# Nanobody variants against a nuclear transport factor 2 family protein

Target, a nuclear transport factor 2 family protein from Eubacteriales: MDFRNTLELHLDSMKNKNLNKFISTVRLEDIILIMPNGTLIREKDKFLELHRSWFEDNDWSLNYEIINIEEASEMAYALININYNDCDEKGNIIKMNYFLNLIFRKYEGMWLLIYDQNTIYK

Starting binder, a nanobody numbered sequentially along its chain: EVQLVESGGGLVQPGGSLRLSCAASGFTFDGWAMSWVRQAPGKGLEWIGRIDVNGNTDYNPSLKSLVTISRDNSKNTLYLQMNSLRAEDTATYYCARLILLGEGIKYWGQGTTVTVSS

The predicted pose of the binder on its target:
């Protein structure tokens, strides 16, 4: 699968909350996640449990727009704009916007995510 | 269903200490950042602090010397230790689960009341 299709599978699986498809694009042994609040996640089990819990939550939605892609032979990055919507248990709206920077590396012909950084903006 | 149940509140004398607990259920506790907030009678909400999935804490600077937040993931329990309590610490104390991607509060407990009075 080429890089563009892998990136879109990753982003669409996040939007659709499909954990199995999402994980299929991730190099779990090497993944580094920086969450929008600055929390660093480097452990496979924490990465998996965080996304499992998040994808089971039916209250939130997001839209994404790919801002930029740069692809080399063995590594690629994408910069994405995310508009995130959620609500609290009383139904009050929570909105957050962030930039998502994703770095993929090629492993035996497959593009796998190794770096996920989130930066909140207003 | 996500549930957060605070306990350990009550009447305490000035200078005393108290540990509040928050029992969490309906979600995988160790995958979420958690927070404590309080509301004194007739006042707005005051943020106390948070603890992330790695156990790192961040506190309201005005309360930092008086409070400690900890978590026990094996018991799905969040704790707030309070020391050197004063009359102005009288409030309802809430634990909260934050939204995954930020600082917004998504789920609240019902609260436990602490009254500091001689």
């Amino acid at each position: 699968m080429d890089f563009r299709n892998t990136l879109e599978l990753h982003l669409d699986s996040m939007k659709n909350k499909n954990l199995n498809k999402f994980i299929s694009t991730v190099r779990l042994e090497d993944i580094i996640l920086i969450m929008p609040n600055g929390t660093l996640i480097r452990e496979k089990d924490k990465f998996l449990e965080l996304h499992r819990s998040w994808f089971e939550d039916n209250d939130w939605s997001l839209n994404y727009e790919i801002i930029n892609i740069e692809e080399a032979s063995e590594m690629a990055y994408a910069l994405i704009n995310i508009n995130y919507n959620d609500c609290d248990e009383k139904g009050n709206i929570i909105k957050m916007n962030y930039f998502l920077n994703l770095i993929f590396r090629k492993y035996e012909g497959m593009w796998l995510l190794i770096y996920d950084q989130n930066t909140i903006y207003k | 269903e996500v549930q957060l149940v605070e306990s350990g509140g009550g009447l305490v004398q000035p200078g005393g200490s108290l540990r509040l607990s928050c029992a969490a259920s309906g979600f995988t506790f160790d995958g979420w950042a958690m927070s404590w907030v309080r509301q004194a009678p007739g006042k707005g909400l005051e943020w106390i602090g948070r603890i992330d999935v790695n156990g790192n804490t961040d506190y309201n600077p005005s309360l930092k010397s008086l409070v400690t937040i900890s978590r026990d993931n094996s018991k799905n329990t969040l704790y707030l230790q309070m020391n050197s309590l004063r009359a102005e610490d009288t409030a309802t104390y809430y634990c909260a689960r934050l939204i995954l991607l930020g600082e917004g509060i998504k789920y609240w407990g019902q609260g436990t009341t602490v009254t500091v009075s001689s």

All structures and binding changes described here are computational predictions, not measurements.

Candidate 1. Once glycine is introduced in place of Ile99 in CDR3, the nanobody is predicted to bind more weakly. The isoleucine rests against target Ile94, whereas the glycine variant has no reliable modelled placement. Losing a hydrophobic contact and loosening the loop could both contribute. The starting design remains the baseline.

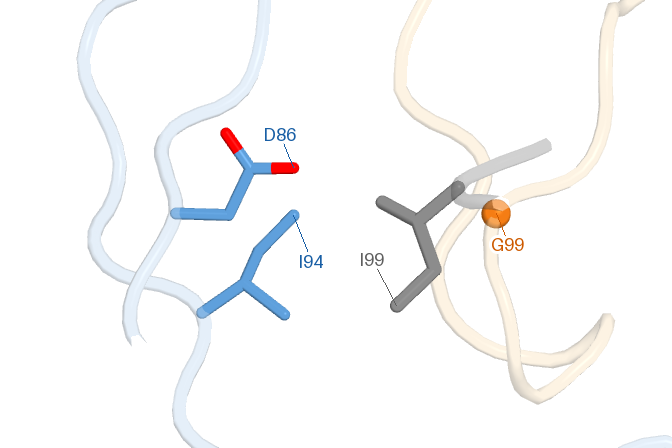
Glycine (orange) in place of binder Ile99 (gray), with target Asp86 and Ile94 in blue. In every panel, a dashed line is a polar contact in that particular model; the description keeps to bonds found in a majority of the models.

Candidate 2. With glutamine in place of Asp52 in CDR2, the modelled association seems to deteriorate. The aspartate lies against Thr39 in a target strand. The variant cannot be positioned with confidence, so a preference for the shorter, charged side chain is only an inference. Binder Asp52 stays.

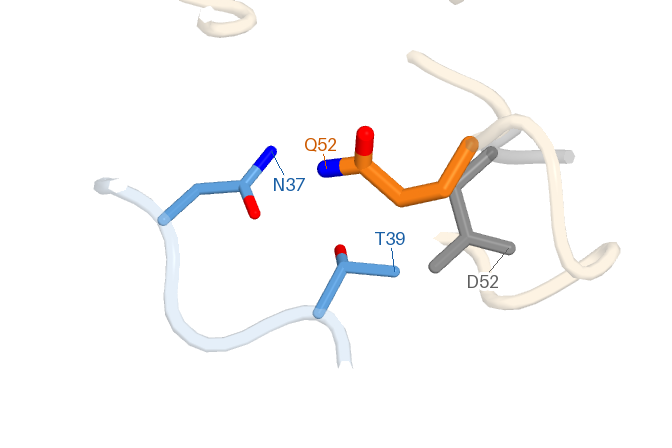
Glutamine in place of binder Asp52, with target Asn37 and Thr39.

Candidate 3. The predicted binding change for tyrosine in place of Asn54 in CDR2 is negligible. The asparagine hydrogen-bonds to target Lys46 and the Leu40 backbone. Tyrosine instead lies against target Ile41, Glu43 and Lys46 and hydrogen-bonds to Glu43, while binder Trp108 reaches target Lys90. The new contacts apparently just offset the old, and the baseline is unchanged.

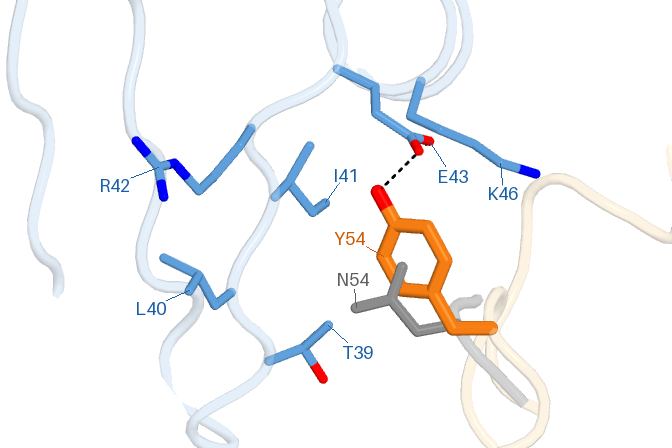
Tyrosine in place of binder Asn54, with target Leu40, Ile41, Glu43 and Lys46.

Candidate 4. Lysine in place of Arg50 in CDR2 leaves the computed interaction essentially undisturbed. Arginine only grazes target Asn37 and Thr39, and lysine grazes Asn37 alone. Exchanging one positive side chain for another at so marginal a contact probably matters little. The mutation is not kept.

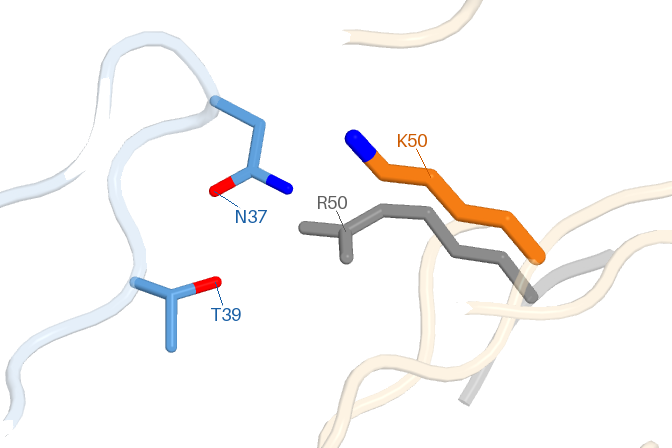
Lysine in place of binder Arg50, with target Asn37 and Thr39.

Candidate 5. Assuming the binder acquires serine in place of Thr28 in CDR1, the complex is expected to be about as stable as before. Both side chains touch and hydrogen-bond to Glu49 in a target helix, suggesting that the threonine methyl is dispensable. Binder Arg50 gains a hydrogen bond to the target Asn37 backbone without evident benefit. The baseline keeps Thr28.

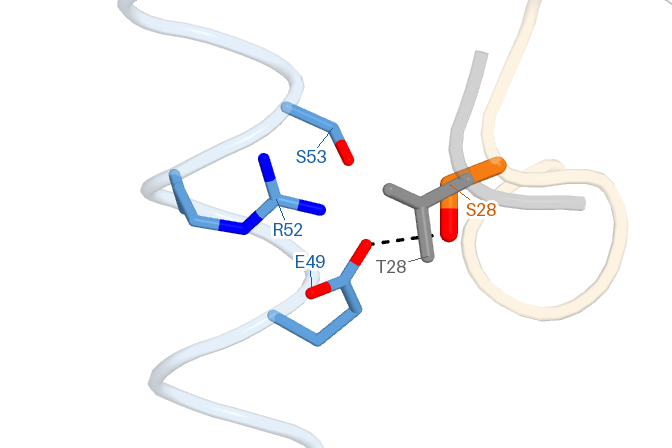
Serine in place of binder Thr28, with target Glu49, Arg52 and Ser53.

Candidate 6. Predicted affinity with phenylalanine in place of Leu100 in CDR3 improves over the baseline. Both residues sit against target Met35, Leu50 and Trp54, a hydrophobic patch formed by a strand and a helix. The partners are unchanged, so the larger aromatic ring may simply fill this space better. Phe100 is carried forward in the binder.

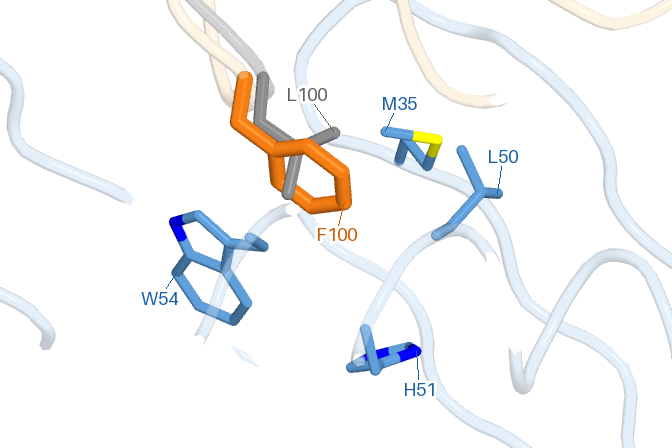
Phenylalanine in place of binder Leu100, with target Met35, Leu50 and Trp54.

Candidate 7. Once glycine is introduced in place of Ile99, now beside Phe100, the binder becomes weaker in the prediction. Contact with target Ile94 disappears at this position, and glycine finds no consistent partner. Binder Glu103 settles against target Ile94 and Met96, while binder Tyr107 leaves target Glu89. The glutamate seems a poor substitute on this nonpolar surface, and the baseline retains Ile99.

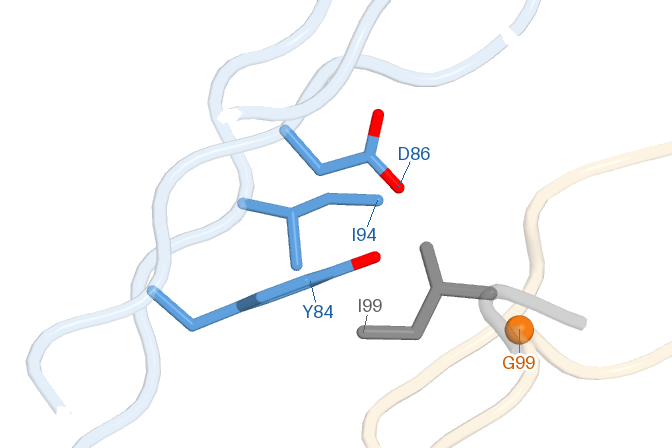
Glycine in place of binder Ile99, with target Tyr84, Asp86 and Ile94.

Candidate 8. With alanine in place of Gly31 in CDR1, the predicted association seems to improve. Glycine scarcely reaches target Leu50, whereas the added methyl rests against it, and binder Ile99 gains contact with target Asp86. The extra packing plausibly outweighs a new close approach between two negative residues, binder Asp30 and target Glu49. Ala31 joins the baseline.

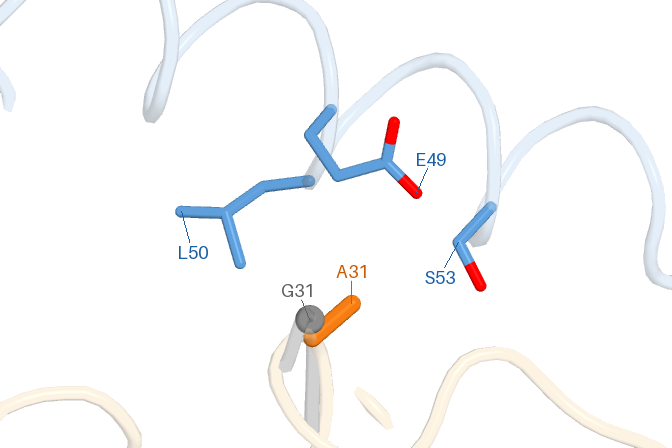
Alanine in place of binder Gly31, with target Glu49, Leu50 and Ser53.

Candidate 9. The computed binding change for proline in place of binder Asn54 is a decrease. A hydrogen bond to the target Leu40 backbone gives way to contact with target Thr39. Binder Val53, Ile99 and Leu101 also lose contact with target Leu50, Asp86 and Tyr84, respectively. Proline may constrain CDR2 enough to disturb the wider fit, and the mutation is dropped.

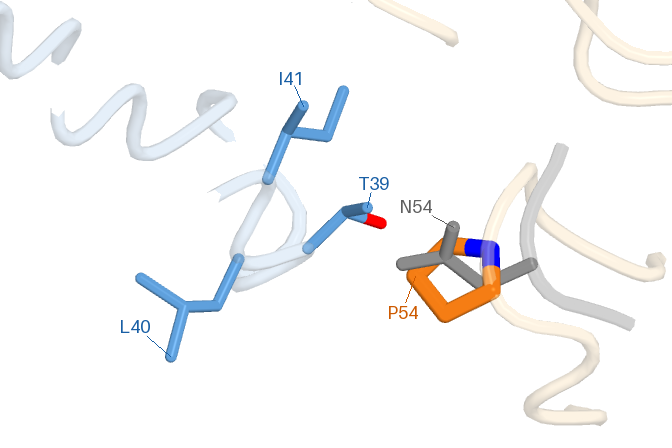
Proline in place of binder Asn54, with target Thr39, Leu40 and Ile41.

Candidate 10. Due to leucine in place of binder Ala31, the modelled interaction is undermined. Leucine reaches target Lys46 and Glu49 as well as Leu50, and some packing is gained elsewhere. However, hydrogen bonds from binder Trp32 to target Ser53 and from binder Asp52 to target Thr39 are lost. The bulkier residue probably shifts the binder on the helix. The baseline keeps Ala31.

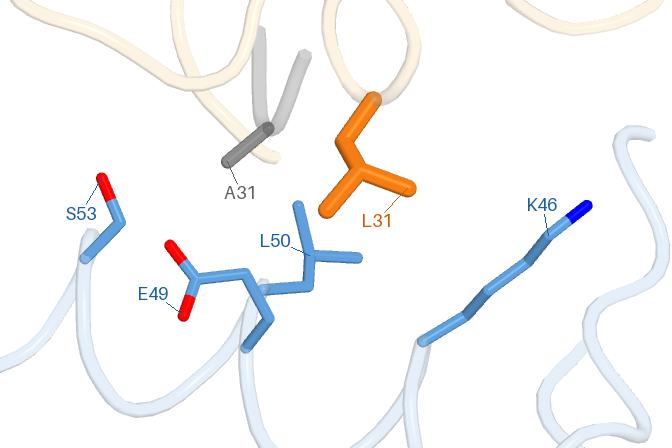
Leucine in place of binder Ala31, with target Lys46, Glu49, Leu50 and Ser53.

Candidate 11. Assuming the binder acquires glycine in place of Asn54, the complex is predicted to be more stable. Glycine gives up the hydrogen bond to the target Leu40 backbone and only brushes target Thr39, but binder Asp52 and Asn56 gain hydrogen bonds to target Asn37 and Thr39, respectively. In CDR3, Leu101 takes over target Met35 from Phe100 and leaves target Tyr84, while Lys106 loses its backbone hydrogen bond with target Glu89. Glycine's flexibility may let its CDR2 neighbors settle more favorably. Gly54 enters the baseline.

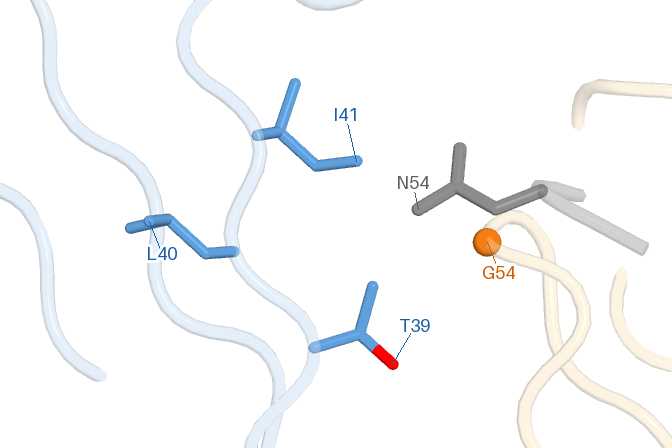
Glycine in place of binder Asn54, with target Thr39, Leu40 and Ile41.

Candidate 12. Predicted affinity with glycine in place of binder Ile99 declines from the updated baseline. Isoleucine now contacts target Tyr84, Asp86, Ile94 and Met96, none of which glycine holds. Binder Phe100, Leu101 and Glu103 gain contacts on this surface, but Phe100 leaves target Leu50 and binder Arg97 loses its salt bridge to target Asp57. The isoleucine appears to anchor CDR3, and it stays.

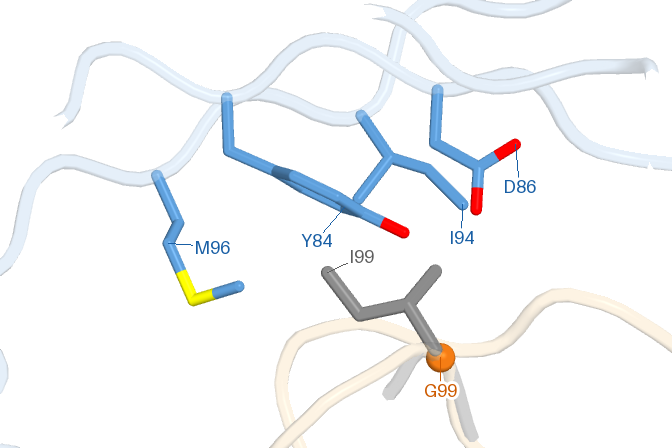
Glycine in place of binder Ile99, with target Tyr84, Asp86, Ile94 and Met96.

Candidate 13. Once methionine is introduced in place of Leu101 in CDR3, the nanobody is expected to bind less tightly. Both residues touch target Pro36 and Tyr98, but methionine trades target Met35 and Asn118 for Trp54 and Tyr84. Although other CDR3 contacts return, the two CDR2 hydrogen bonds gained in candidate 11 disappear. Branched leucine may seat the binder better than flexible methionine, and it is retained.

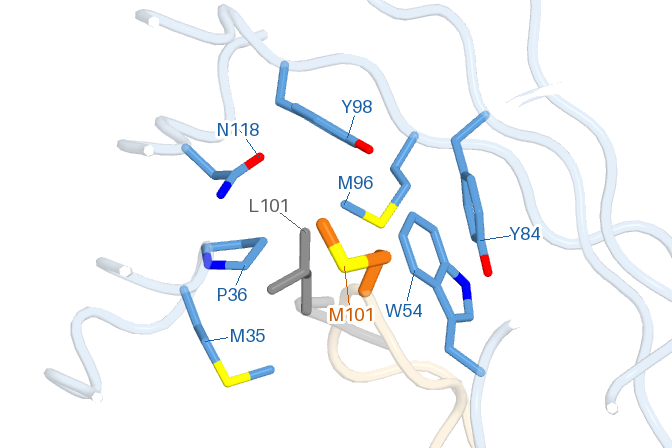
Methionine in place of binder Leu101, with target Met35, Pro36, Trp54, Tyr84, Tyr98 and Asn118.

Candidate 14. With lysine in place of binder Ala31, the modelled association seems to deteriorate sharply. Alanine fits against target Leu50, while the lysine variant yields no dependable bound arrangement. Together with the leucine result, this suggests that room is limited, and a charge beside a nonpolar residue may add to the cost. The baseline stands.

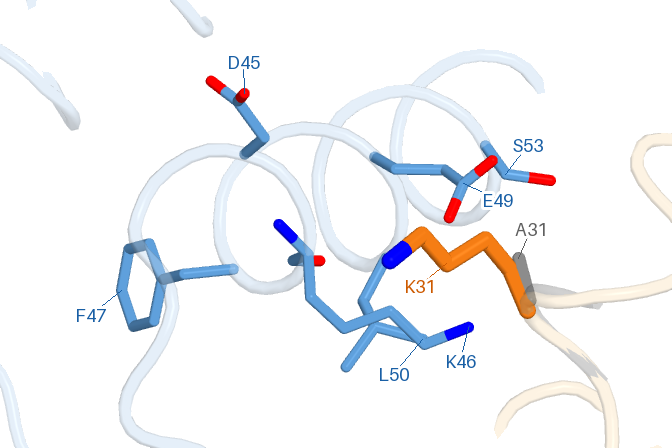
Lysine in place of binder Ala31, overlaid on the earlier design's pose, with target Lys46, Glu49, Leu50 and Ser53.

Candidate 15. The predicted binding change for aspartate in place of binder Gly54 is a large decrease. Aspartate presses against target Thr39, which glycine only skims, and binder Asn56 loses its hydrogen bond to that residue. Binder Lys106 regains its backbone bond with target Glu89. These modest shifts do not fully explain the size of the loss, though added negative charge near binder Asp52 may contribute. Glycine is kept.

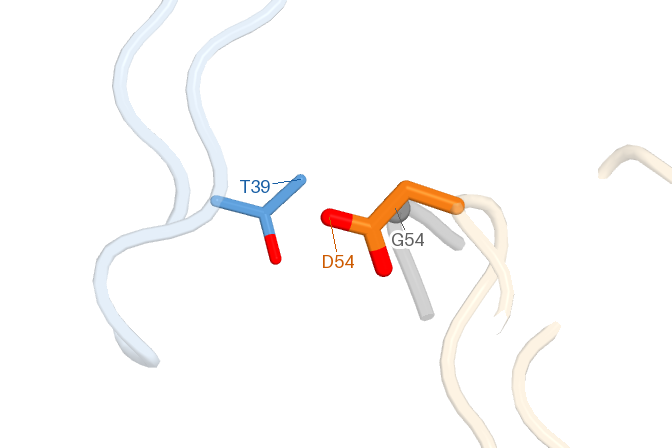
Aspartate in place of binder Gly54, with target Thr39.

Candidate 16. Due to tyrosine in place of Lys106 in CDR3, the computed interaction is severely undermined. Lysine forms salt bridges with target Asp57, Asp59 and Asp86. The variant's placement is uncertain, but a neutral ring cannot balance this acidic cluster, which is the likely cause. The baseline retains Lys106.

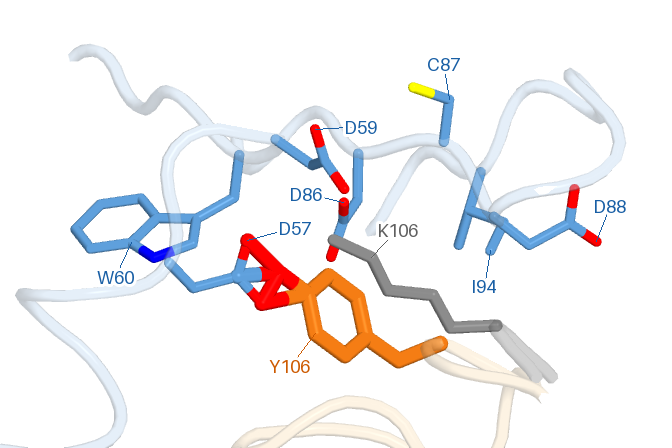
Tyrosine in place of binder Lys106, with target Asp57, Asp59 and Asp86.

Candidate 17. Assuming the binder acquires glutamate in place of Trp32 in CDR1, the complex is expected to be far less stable. Both residues hydrogen-bond to target Ser53, but only tryptophan lies against Ser53 and Trp54 on the target helix. Binder Ile99 and Leu101 also lose target Tyr84 and Asn118, respectively. New backbone hydrogen bonds to target Glu89 apparently cannot replace the lost packing, and tryptophan stays.

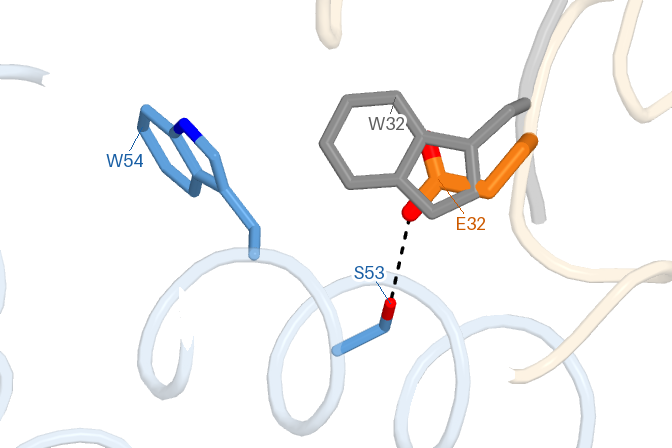
Glutamate in place of binder Trp32, with target Ser53 and Trp54.

Candidate 18. Predicted affinity with serine in place of Asp30 in CDR1 improves over the baseline. Aspartate forms a salt bridge with target Lys46 but sits close to negatively charged target Glu49. Serine keeps the backbone hydrogen bond to that lysine and hydrogen-bonds to the glutamate. Turning a repulsion into a hydrogen bond seems worth more than the salt bridge, and the mutation is adopted.

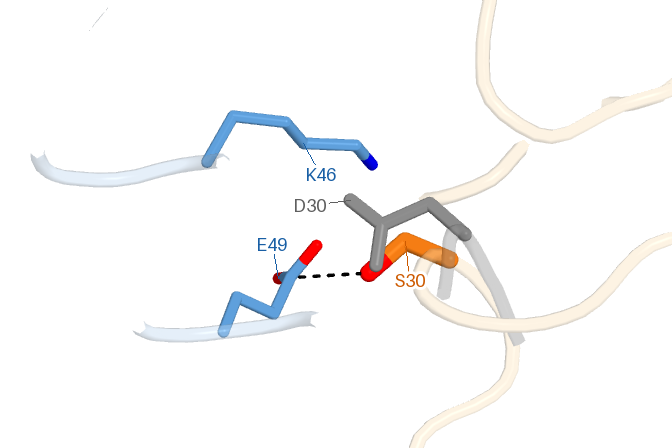
Serine in place of binder Asp30, with target Lys46 and Glu49.

The best design overall is candidate 18, which combines Ser30, Ala31, Gly54 and Phe100. Its interface is modelled with confidence, and it is predicted to bind far better than the starting nanobody.

Final binder: EVQLVESGGGLVQPGGSLRLSCAASGFTFSAWAMSWVRQAPGKGLEWIGRIDVGGNTDYNPSLKSLVTISRDNSKNTLYLQMNSLRAEDTATYYCARLIFLGEGIKYWGQGTTVTVSS

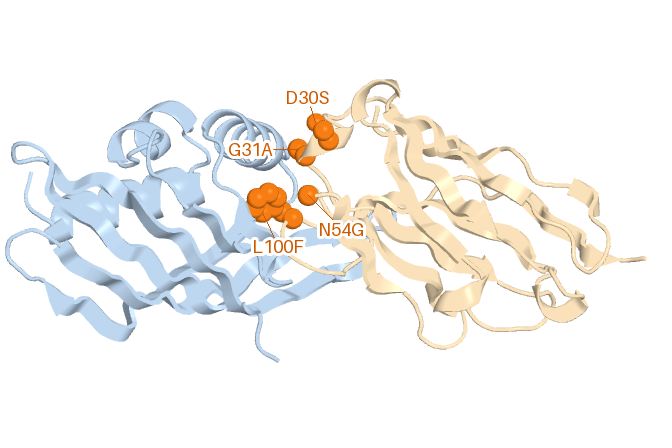
The final complex, with the target pale blue, the binder pale orange and the side chains that differ from the start as orange spheres.

The predictions favor a CDR3 that pairs hydrophobic bulk with positive charge. Binder Ile99 covers the target strand residues Tyr84, Ile94 and Met96. An aromatic ring at binder position 100 suits target Leu50 and Trp54, and leucine at 101 fits target Met35, Pro36, Tyr98 and Asn118. Binder Lys106 meets the target's acidic Asp57, Asp59 and Asp86, with binder Arg97 adding a salt bridge to the first.

Along the target helix, the predictions favor a CDR1 with a small, neutral hydrogen-bonding residue at 30, a single methyl at 31 and tryptophan at 32, while threonine and serine serve about equally at 28. In CDR2 they favor Asp52 and Gly54, an arrangement in which binder Asp52 and Asn56 hydrogen-bond to the target's Asn37 to Thr39 segment.

The largest predicted penalties in the binder come from lysine at 31, glutamate at 32, aspartate at 54 and tyrosine at 106. Leucine at 31, glutamine at 52, proline at 54, glycine at 99 and methionine at 101 are also best avoided. Touching more of the target is not enough in itself, since neither leucine at 31 nor tyrosine at 54 improves predicted binding.